Student: The target is an HPr family phosphocarrier protein from an Oscillospiraceae bacterium: MTIRFASVNDIKEFVSIATVQPFSIRVDDGEHCVNATSFMEMCTLDFRKPLAVDAGSAENEAQLALAAQNYIAS

The starting design is an antibody Fv: VH: EVQLQESGPSLVKPSQTLSLTCSVTGDSVTSNLRNWIRKFPGNKLEYMGYISPRGRTAYNPSLESRISITRDTSKNQYYLQLNSVTTEDTATYFCARLDIFLKSFYWGQGTTLTVSS VL: QAVVTQESALTTSPGETVTLTCRSSTGAITTDITVNWVQEKPDHLFTGLIGGISNRVPGVPARFSGSLIGDKAALTITGAQTEDEAIYFCALSSGGSFVFGGGTKLTVL

Predicted complex (target, then binder):
């Protein structure tokens, strides 16, 4: 799925939500692919772009999408 | 120095609403996940739910119909409401912060609440 | 929902190394799961020890360490002290929530 952030506070929110999930979540800006549970790594991404999210399965992606609805692009 | 302090009544009657306050000092209530956790007699812990930095909530499915977590950022407080309580809701209630860097819980002192006729 | 299992009780002696374990009914505990270790002392004194899998909370003695051992999360106390006598809980992230284990009562004789 694809996400967008408007601010660093949105990143803090997403990292917090990712931390309480029991599966791997990776976020990719086209140059870097980072762990969604690491606030420091997430801050290295280019937030002017839509970001690709890989949660490992369609079931995990649906669960994450429900928790992170406000950030999903499209 | 960060401190979390629970407050509220120590006794509630069955069918009433349990209401607790967590007062946060040394930190902003919006800086991390803010959680409620309870400990039953007999050493069983139950995670109840959170309110996020942006105000989103998520609840333990077993409580979802009865629980509400809210906050007041101007008072730097967050709150627990649990509706329609029974004697099985007798527990020690804790507020807790989940740190975004260490991924650890920072616990309040706890407040014991008894549900009795 | 996941069931989190811990040893009910362990006994050790001052200076000994003891390892507490935490197992999930849903499968192996991996680096994708947020693990917490928490110490309870009398009068509901709860202290976070470890966050993530191995991140020691500042102020927690260096003798406490967290790890993965096989399919389980582990808390190791290297050189146990008499003040380490407590109940130790683990918690695992689970679908936007946490599930706590039943706790391990550690006795130091």
């Amino acid at each position: 799925m694809t996400i967008r952030f408007a601010s660093v506070n949105d990143i803090k929110e997403f990292v917090s939500i990712a931390t309480v999930q029991p599966f791997s979540i990776r976020v990719d800006d086209g140059e870097h692919c980072v762990n969604a549970t690491s606030f420091m790594e997430m801050c290295t991404l280019d937030f002017r772009k839509p970001l690709a999210v890989d949660a490992g399965s369609a079931e995990n992606e649906a669960q994450l999408a429900l928790a992170a609805q406000n950030y999903i692009a499209s | 120095e960060v401190q979390l302090q629970e407050s509220g009544p120590s006794l509630v009657k069955p069918s009433q609403t349990l209401s607790l306050t967590c007062s946060v000092t040394g930190d902003s209530v919006t800086s991390n996940l803010r959680n409620w956790i309870r400990k039953f007699p007999g050493n069983k812990l139950e995670y109840m739910g959170y309110i996020s930095p942006r105000g989103r909530t998520a609840y333990n499915p077993s409580l979802e119909s009865r629980i509400s977590i809210t906050r007041d950022t101007s008072k730097n407080q967050y709150y627990l409401q649990l509706n329609s309580v029974t004697t099985e809701d007798t527990a020690t209630y804790f507020c807790a912060r989940l740190d975004i860097f260490l991924k650890s819980f920072y616990w309040g002192q706890g407040t014991t609440l008894t549900v009795s006729s | 929902q996941a069931v989190v299992t811990q040893e009910s009780a362990l006994t050790t002696s001052p200076g000994e190394t003891v390892t507490l374990t935490c197992r999930s009914s849903t499968g192996a505990i991996t680096t994708d799961i947020t693990v917490n270790w928490v110490q309870e002392k009398p009068d509901h004194l709860f202290t976070g020890l470890i966050g993530g899998i191995s991140n020691r909370v500042p102020g927690v003695p260096a003798r406490f360490s967290g790890s993965l051992i096989g399919d389980k999360a582990a808390l190791t106390i290297t050189g146990a002290q008499t003040e380490d006598e407590a109940i130790y809980f683990c918690a695992l992230s689970s679908g936007g929530s946490f599930v706590f284990g039943g706790g391990t009562k550690l006795t130091v004789l």

How does it sit?

Tutor: Every structure and binding outcome here comes from prediction, not measurement. Numbering is sequential along each chain; antibody residues are marked heavy or light, and unmarked ones are the target's. Heavy S52 and heavy R54 hydrogen-bond to E13, on a helix where heavy L33 meets S16 and light F98 meets V20. Heavy I100 and heavy F101 lean on F39, while the light chain covers the loop from Q21 to S24.

Student: Take heavy S to T at position 52 and heavy P to Q at position 53. The serine bonds to E13; the proline grazes K12, E13 and S16. Is binding stronger or weaker?

Tutor: Stronger, as predicted, so this mutant becomes the baseline. Heavy T52 keeps the bond, both new residues rest against E13, and heavy Q53 hydrogen-bonds to S16 and the K12 backbone. Reaching the helix's polar groups probably helps, though neither replacement is tested alone.

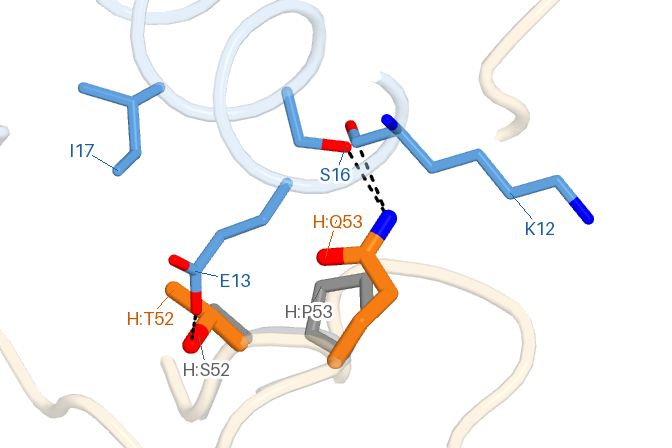
Heavy S to T at position 52 and P to Q at position 53 (old gray, new orange), with target K12, E13, S16 and I17 (blue). In every panel, a dashed line is a polar contact in that particular model; the text goes by what most predictions agree on, which may be fewer bonds.

Student: Heavy I100 contacts K12, V15 and F39, and light F98 contacts V20. Do heavy I to L at position 100 and light F to H at position 98 compromise recognition?

Tutor: Yes, predicted recognition suffers greatly. The leucine trades F39 for S16, and the histidine hardly reaches V20. Two hydrophobic contacts fade, which may explain the drop.

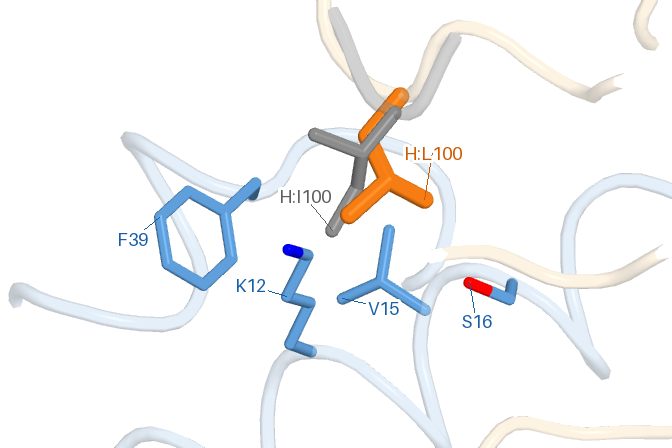
Heavy I to L at position 100, with target K12, V15, S16 and F39.

Student: Heavy F101 touches F39 and M40; light S94 skims V20 and P22. True or false: with heavy F to Y at position 101 and light S to K at position 94, binding falls below the baseline.

Tutor: True, it is predicted to bind less well. The tyrosine keeps F39 but loses M40, and the lysine remains peripheral. A hydroxyl may suit this greasy patch poorly.

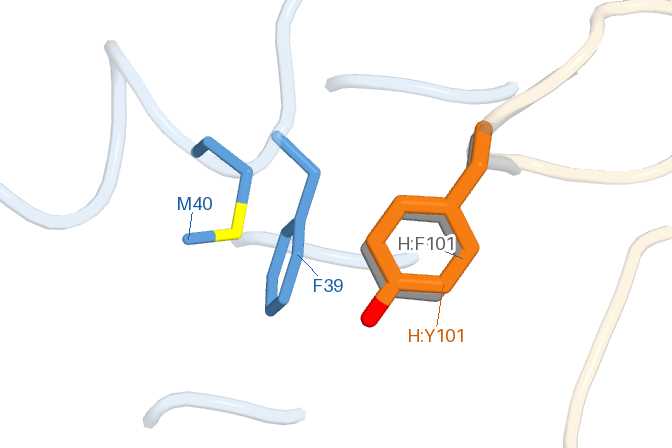
Heavy F to Y at position 101, with target F39 and M40.

Student: Heavy L33 rests on S16, and heavy G55 brushes E13. Which way does binding move with heavy L to E at position 33 and heavy G to D at position 55?

Tutor: Sharply downward in the prediction. No reliable pose emerges, so contacts cannot explain it, though two new acids near E13 might be repelled.

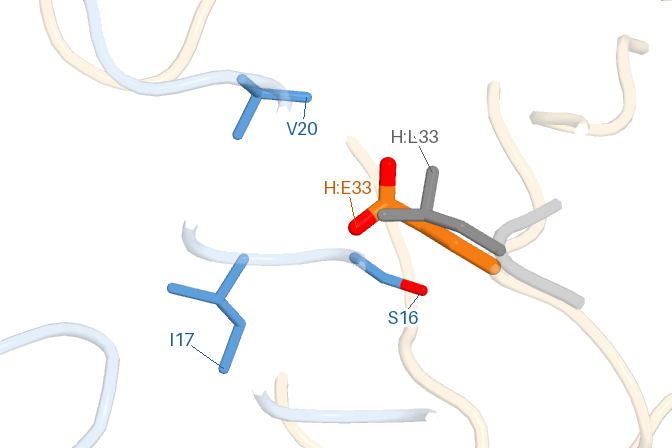
Heavy L to E at position 33, with target S16, I17 and V20.

Student: Heavy L102 has no lasting target contact, and light G95 only grazes P22 and Q63. Do heavy L to Y at position 102 and light G to I at position 95 gain affinity?

Tutor: Yes, predicted affinity improves, and both join the baseline. Light I95 settles against P22 and Q63, while heavy Y102 still finds no steady partner. The added nonpolar contact is the likelier cause, but the tyrosine could act indirectly.

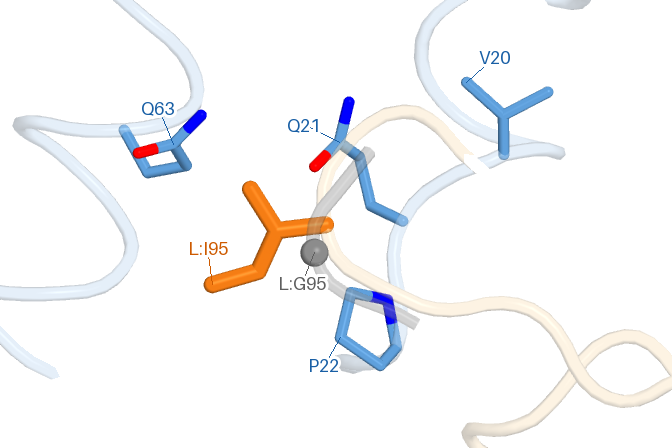
Light G to I at position 95, with target V20, Q21, P22 and Q63.

Student: Heavy Q53 bonds to K12 and S16; light S93 touches V20 and bonds to the Q21 backbone. With heavy Q to P at position 53 and light S to T at position 93, is binding stronger or weaker?

Tutor: Much weaker, by prediction. Those hydrogen bonds vanish, as does the backbone bond between light G96 and V20. Proline cannot donate a hydrogen bond, and the threonine, against V20 and P22, may shift its loop.

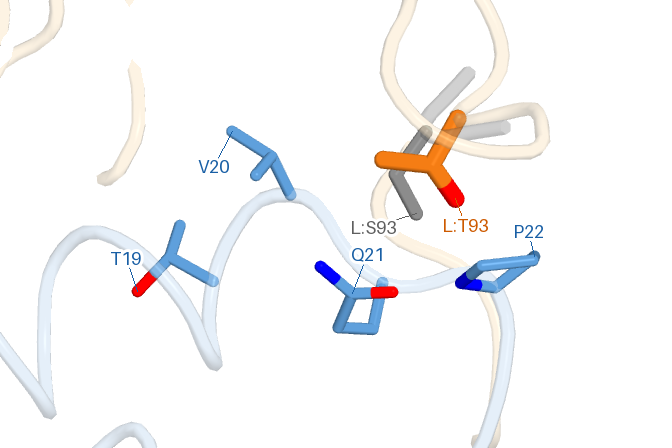
Light S to T at position 93, with target V20, Q21 and P22.

Student: Heavy R34 has no steady target partner, while heavy Q53 has its two bonds. Do heavy R to W at position 34 and heavy Q to P at position 53 compromise recognition?

Tutor: Yes, modelled recognition is badly compromised. The proline touches K12 and E13 without bonding, and heavy I100 loses V15. This again suggests the glutamine matters, although the tryptophan, also without a steady contact, could disturb the antibody itself.

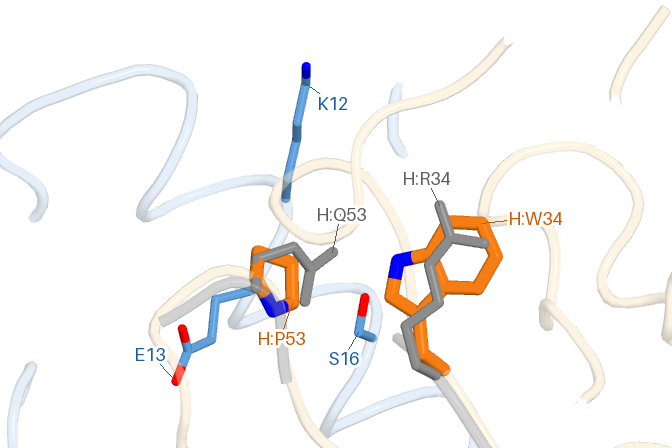
Heavy Q to P at position 53 and R to W at position 34, with target K12, E13 and S16.

Student: Heavy L33 meets S16, and heavy T52 bonds to E13. True or false: heavy L to S at position 33 with heavy T to F at position 52 binds less well than the baseline.

Tutor: True, far less well in the prediction. The serine scarcely reaches S16; the phenylalanine spreads over E13, S16 and I17 without the hydrogen bond. Extra bulk apparently cannot repay those losses.

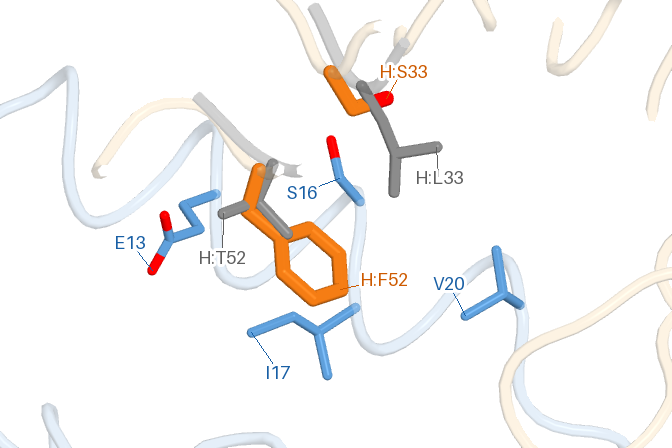
Heavy T to F at position 52 and L to S at position 33, with target E13, S16 and I17.

Student: Light D32 lies against F23 and S24, and light S93 bonds to Q21. Where does binding go with light D to M at position 32 and light S to V at position 93?

Tutor: Predicted binding drops steeply. The methionine leaves F23 and touches S24, R26 and N35. The valine contacts V20 through P22 but has no hydroxyl for Q21, and light G96 again loses its V20 bond. Branching at light position 93 may distort this loop.

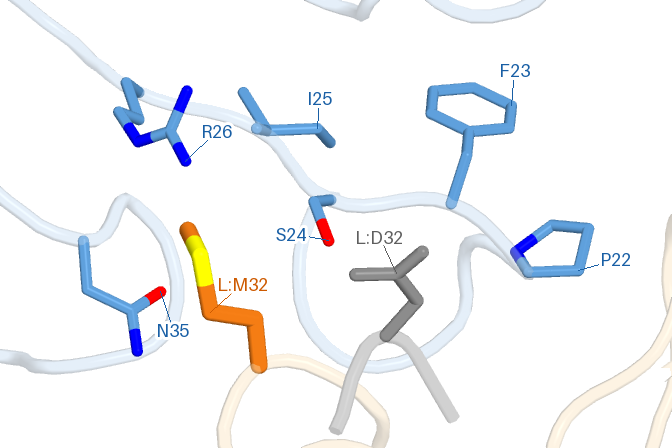
Light D to M at position 32, with target F23, S24, R26 and N35.

Student: Consider light D to E at position 32 and light F to L at position 98, where the old residues touch F23 and S24, and V20, respectively. Is that a gain in affinity?

Tutor: No, computed affinity is greatly reduced. The complex has no trustworthy pose, so poorer coverage of V20 is only a guess.

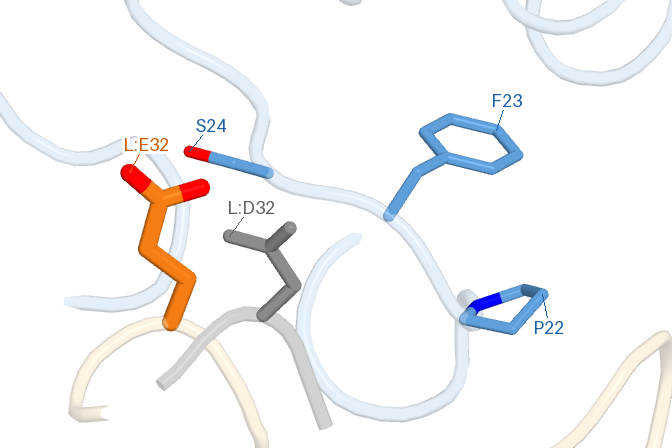
Light D to E at position 32, with target P22, F23 and S24.

Student: Heavy L to F at position 33 and light F to L at position 98 change residues resting on S16 and V20. Stronger or weaker?

Tutor: Far weaker is the prediction, with no dependable pose to inspect. Both replacements stay hydrophobic, so shape may matter at one or both sites.

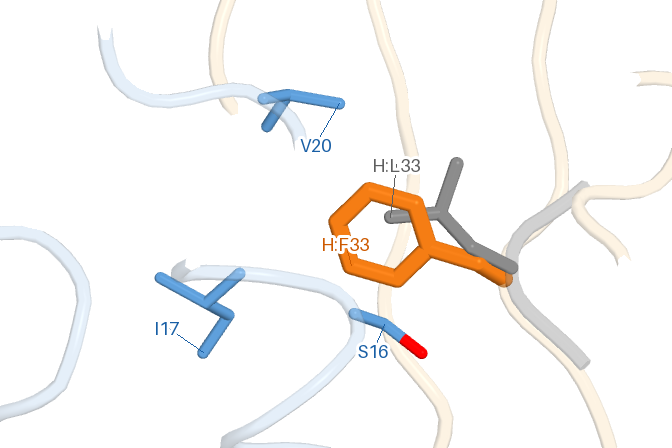
Heavy L to F at position 33, with target S16, I17 and V20.

Student: Heavy L33 contacts S16, and light S94 skims V20 and P22. Do heavy L to V at position 33 and light S to Y at position 94 compromise recognition?

Tutor: Yes, severely in the model. Both keep similar contacts, but heavy I100 loses V15, and light I33 and light I95 lose P22. The damage seems to travel through neighbours.

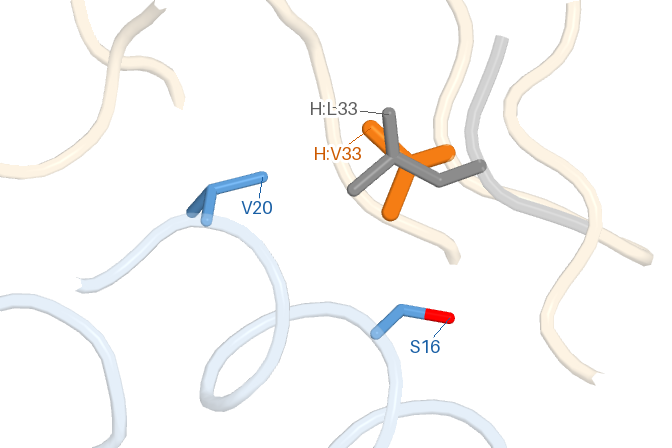
Heavy L to V at position 33, with target S16 and V20.

Student: Heavy I100 sits against K12, V15 and F39, and light I33 against P22. True or false: heavy I to D at position 100 with light I to V at position 33 weakens binding.

Tutor: True, predicted binding is much poorer. The aspartate gains a salt bridge to K12 and a hydrogen bond to S16 but abandons V15 and F39; the valine hardly reaches P22. Polar gains apparently fail to offset lost hydrophobic packing.

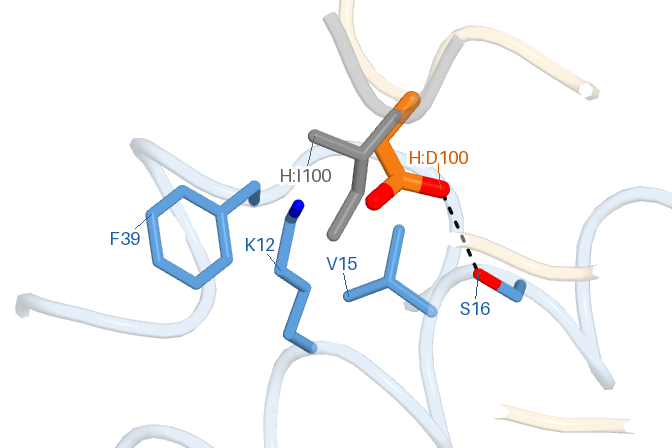
Heavy I to D at position 100, with target K12, V15, S16 and F39.

Student: Heavy Y50 leans on V20, and heavy I100 on that same patch. Which direction does binding take with heavy Y to Q at position 50 and heavy I to N at position 100?

Tutor: Far downward, as computed. The glutamine only brushes V20, and the asparagine bonds to S16 and the K12 backbone, leaving V15 and F39. Uncovering nonpolar surface is again the likely cost.

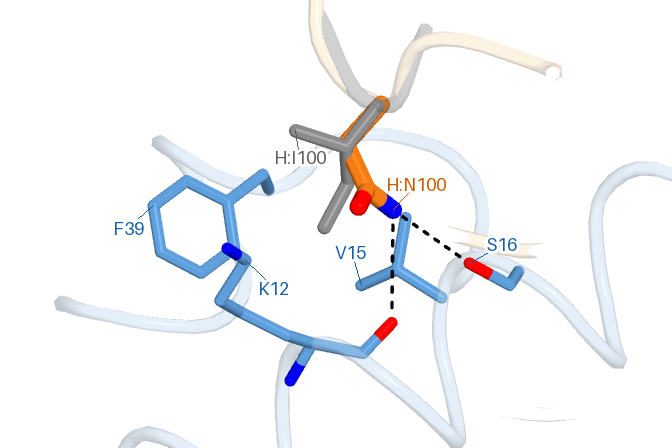
Heavy I to N at position 100, with target K12, V15, S16 and F39.

Student: What about heavy L to E at position 33 with light F to L at position 98, at the contacts with S16 and V20? Does affinity rise?

Tutor: No, expected affinity falls greatly, and no credible pose shows why. Every mutant carrying either replacement lacks one, but neither appears alone.

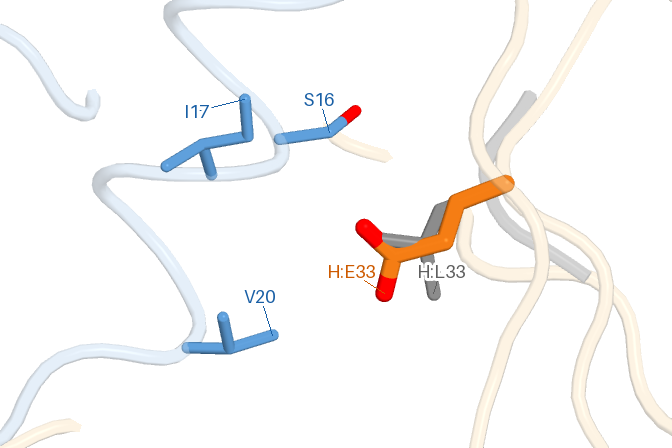
Heavy L to E at position 33, laid onto the earlier design's pose, with target S16, I17 and V20.

Student: Heavy R54 forms a salt bridge with D10 and contacts E13; light D32 touches F23 and S24. With heavy R to S at position 54 and light D to S at position 32, is binding stronger or weaker?

Tutor: Predicted binding is stronger, making this the baseline. Heavy S54 gives up the salt bridge but keeps its backbone bond to E13 and adds a side-chain one. Light S32 keeps both contacts and bonds to the P22 backbone. Short hydroxyl side chains seem to fit here, though their contributions cannot be separated.

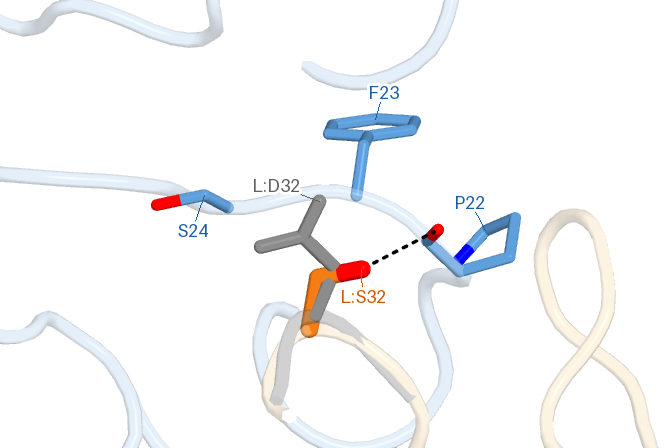
Light D to S at position 32, with target P22, F23 and S24.

Student: Heavy Y50 covers V20, while heavy R56 bonds to the L66 backbone and touches Q69. Do heavy Y to S at position 50 and heavy R to N at position 56 compromise recognition?

Tutor: Yes, the predicted loss is large. The serine has no steady contact, and the asparagine merely grazes E13 and N70. Both are probably too short for the old partners.

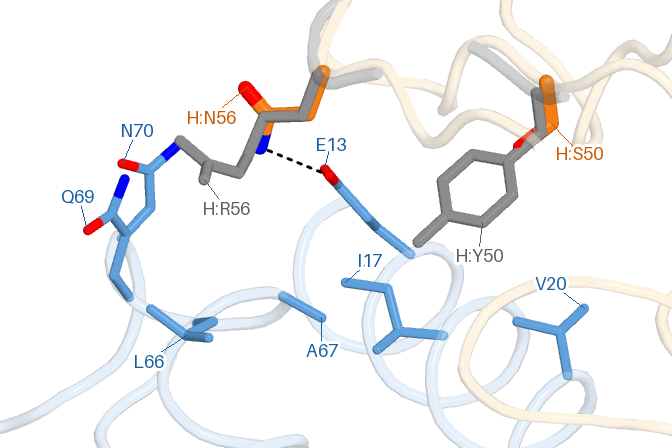
Heavy R to N at position 56 and Y to S at position 50, with target E13, V20, L66, Q69 and N70.

Student: Light I33 rests on P22, and light S94 skims V20 through P22. True or false: light I to G at position 33 with light S to Y at position 94 falls short of the baseline.

Tutor: True, it is expected to bind less well. Both new residues make only glancing contact, and light S32 loses its P22 bond. Glycine removes packing and may loosen the loop.

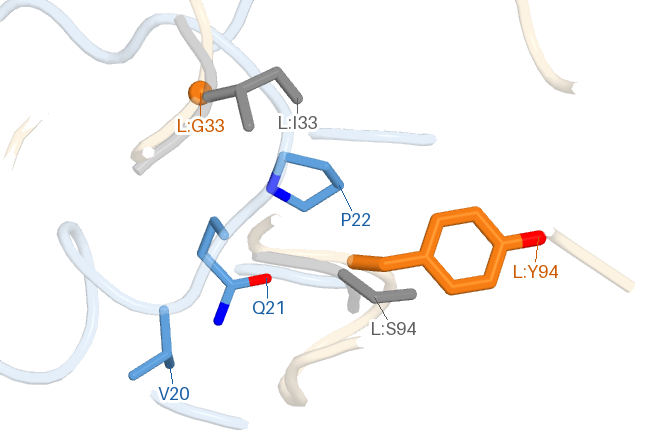
Light S to Y at position 94 and I to G at position 33, with target V20, Q21 and P22.

Student: Which design is best overall?

Tutor: The baseline with heavy T52, heavy Q53, heavy S54, heavy Y102, light S32 and light I95. It has a confidently modelled interface and is predicted to bind far better than the start: VH: EVQLQESGPSLVKPSQTLSLTCSVTGDSVTSNLRNWIRKFPGNKLEYMGYITQSGRTAYNPSLESRISITRDTSKNQYYLQLNSVTTEDTATYFCARLDIFYKSFYWGQGTTLTVSS VL: QAVVTQESALTTSPGETVTLTCRSSTGAITTSITVNWVQEKPDHLFTGLIGGISNRVPGVPARFSGSLIGDKAALTITGAQTEDEAIYFCALSSIGSFVFGGGTKLTVL

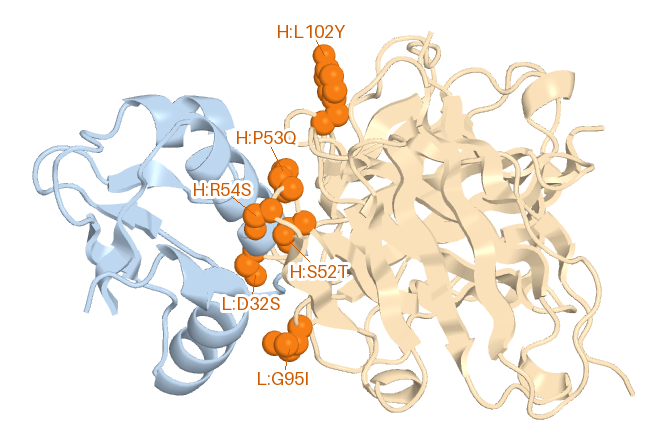
The final complex, with the target pale blue, the binder pale orange and side chains that differ from the start as orange spheres.

Student: What does this target want from a binder?

Tutor: The predictions favor neutral hydrogen-bonding side chains facing E13 and S16: heavy T52, heavy Q53 and heavy S54. Along the target's loop, they favor small serines at light positions 32 and 93 to bond with its backbone. Nonpolar patches call for fitted hydrophobic cover: heavy I100 on V15 and F39, heavy F101 on F39, heavy Y50 and light F98 on V20, and light I33 and light I95 on P22. They also favor keeping heavy L33 against S16 and the long reach of heavy R56.

They argue against polar residues at heavy position 100, proline at heavy position 53, branching at light position 93 and shrinking the hydrophobic contacts. Because the replacements come in pairs, each single-position preference remains an inference.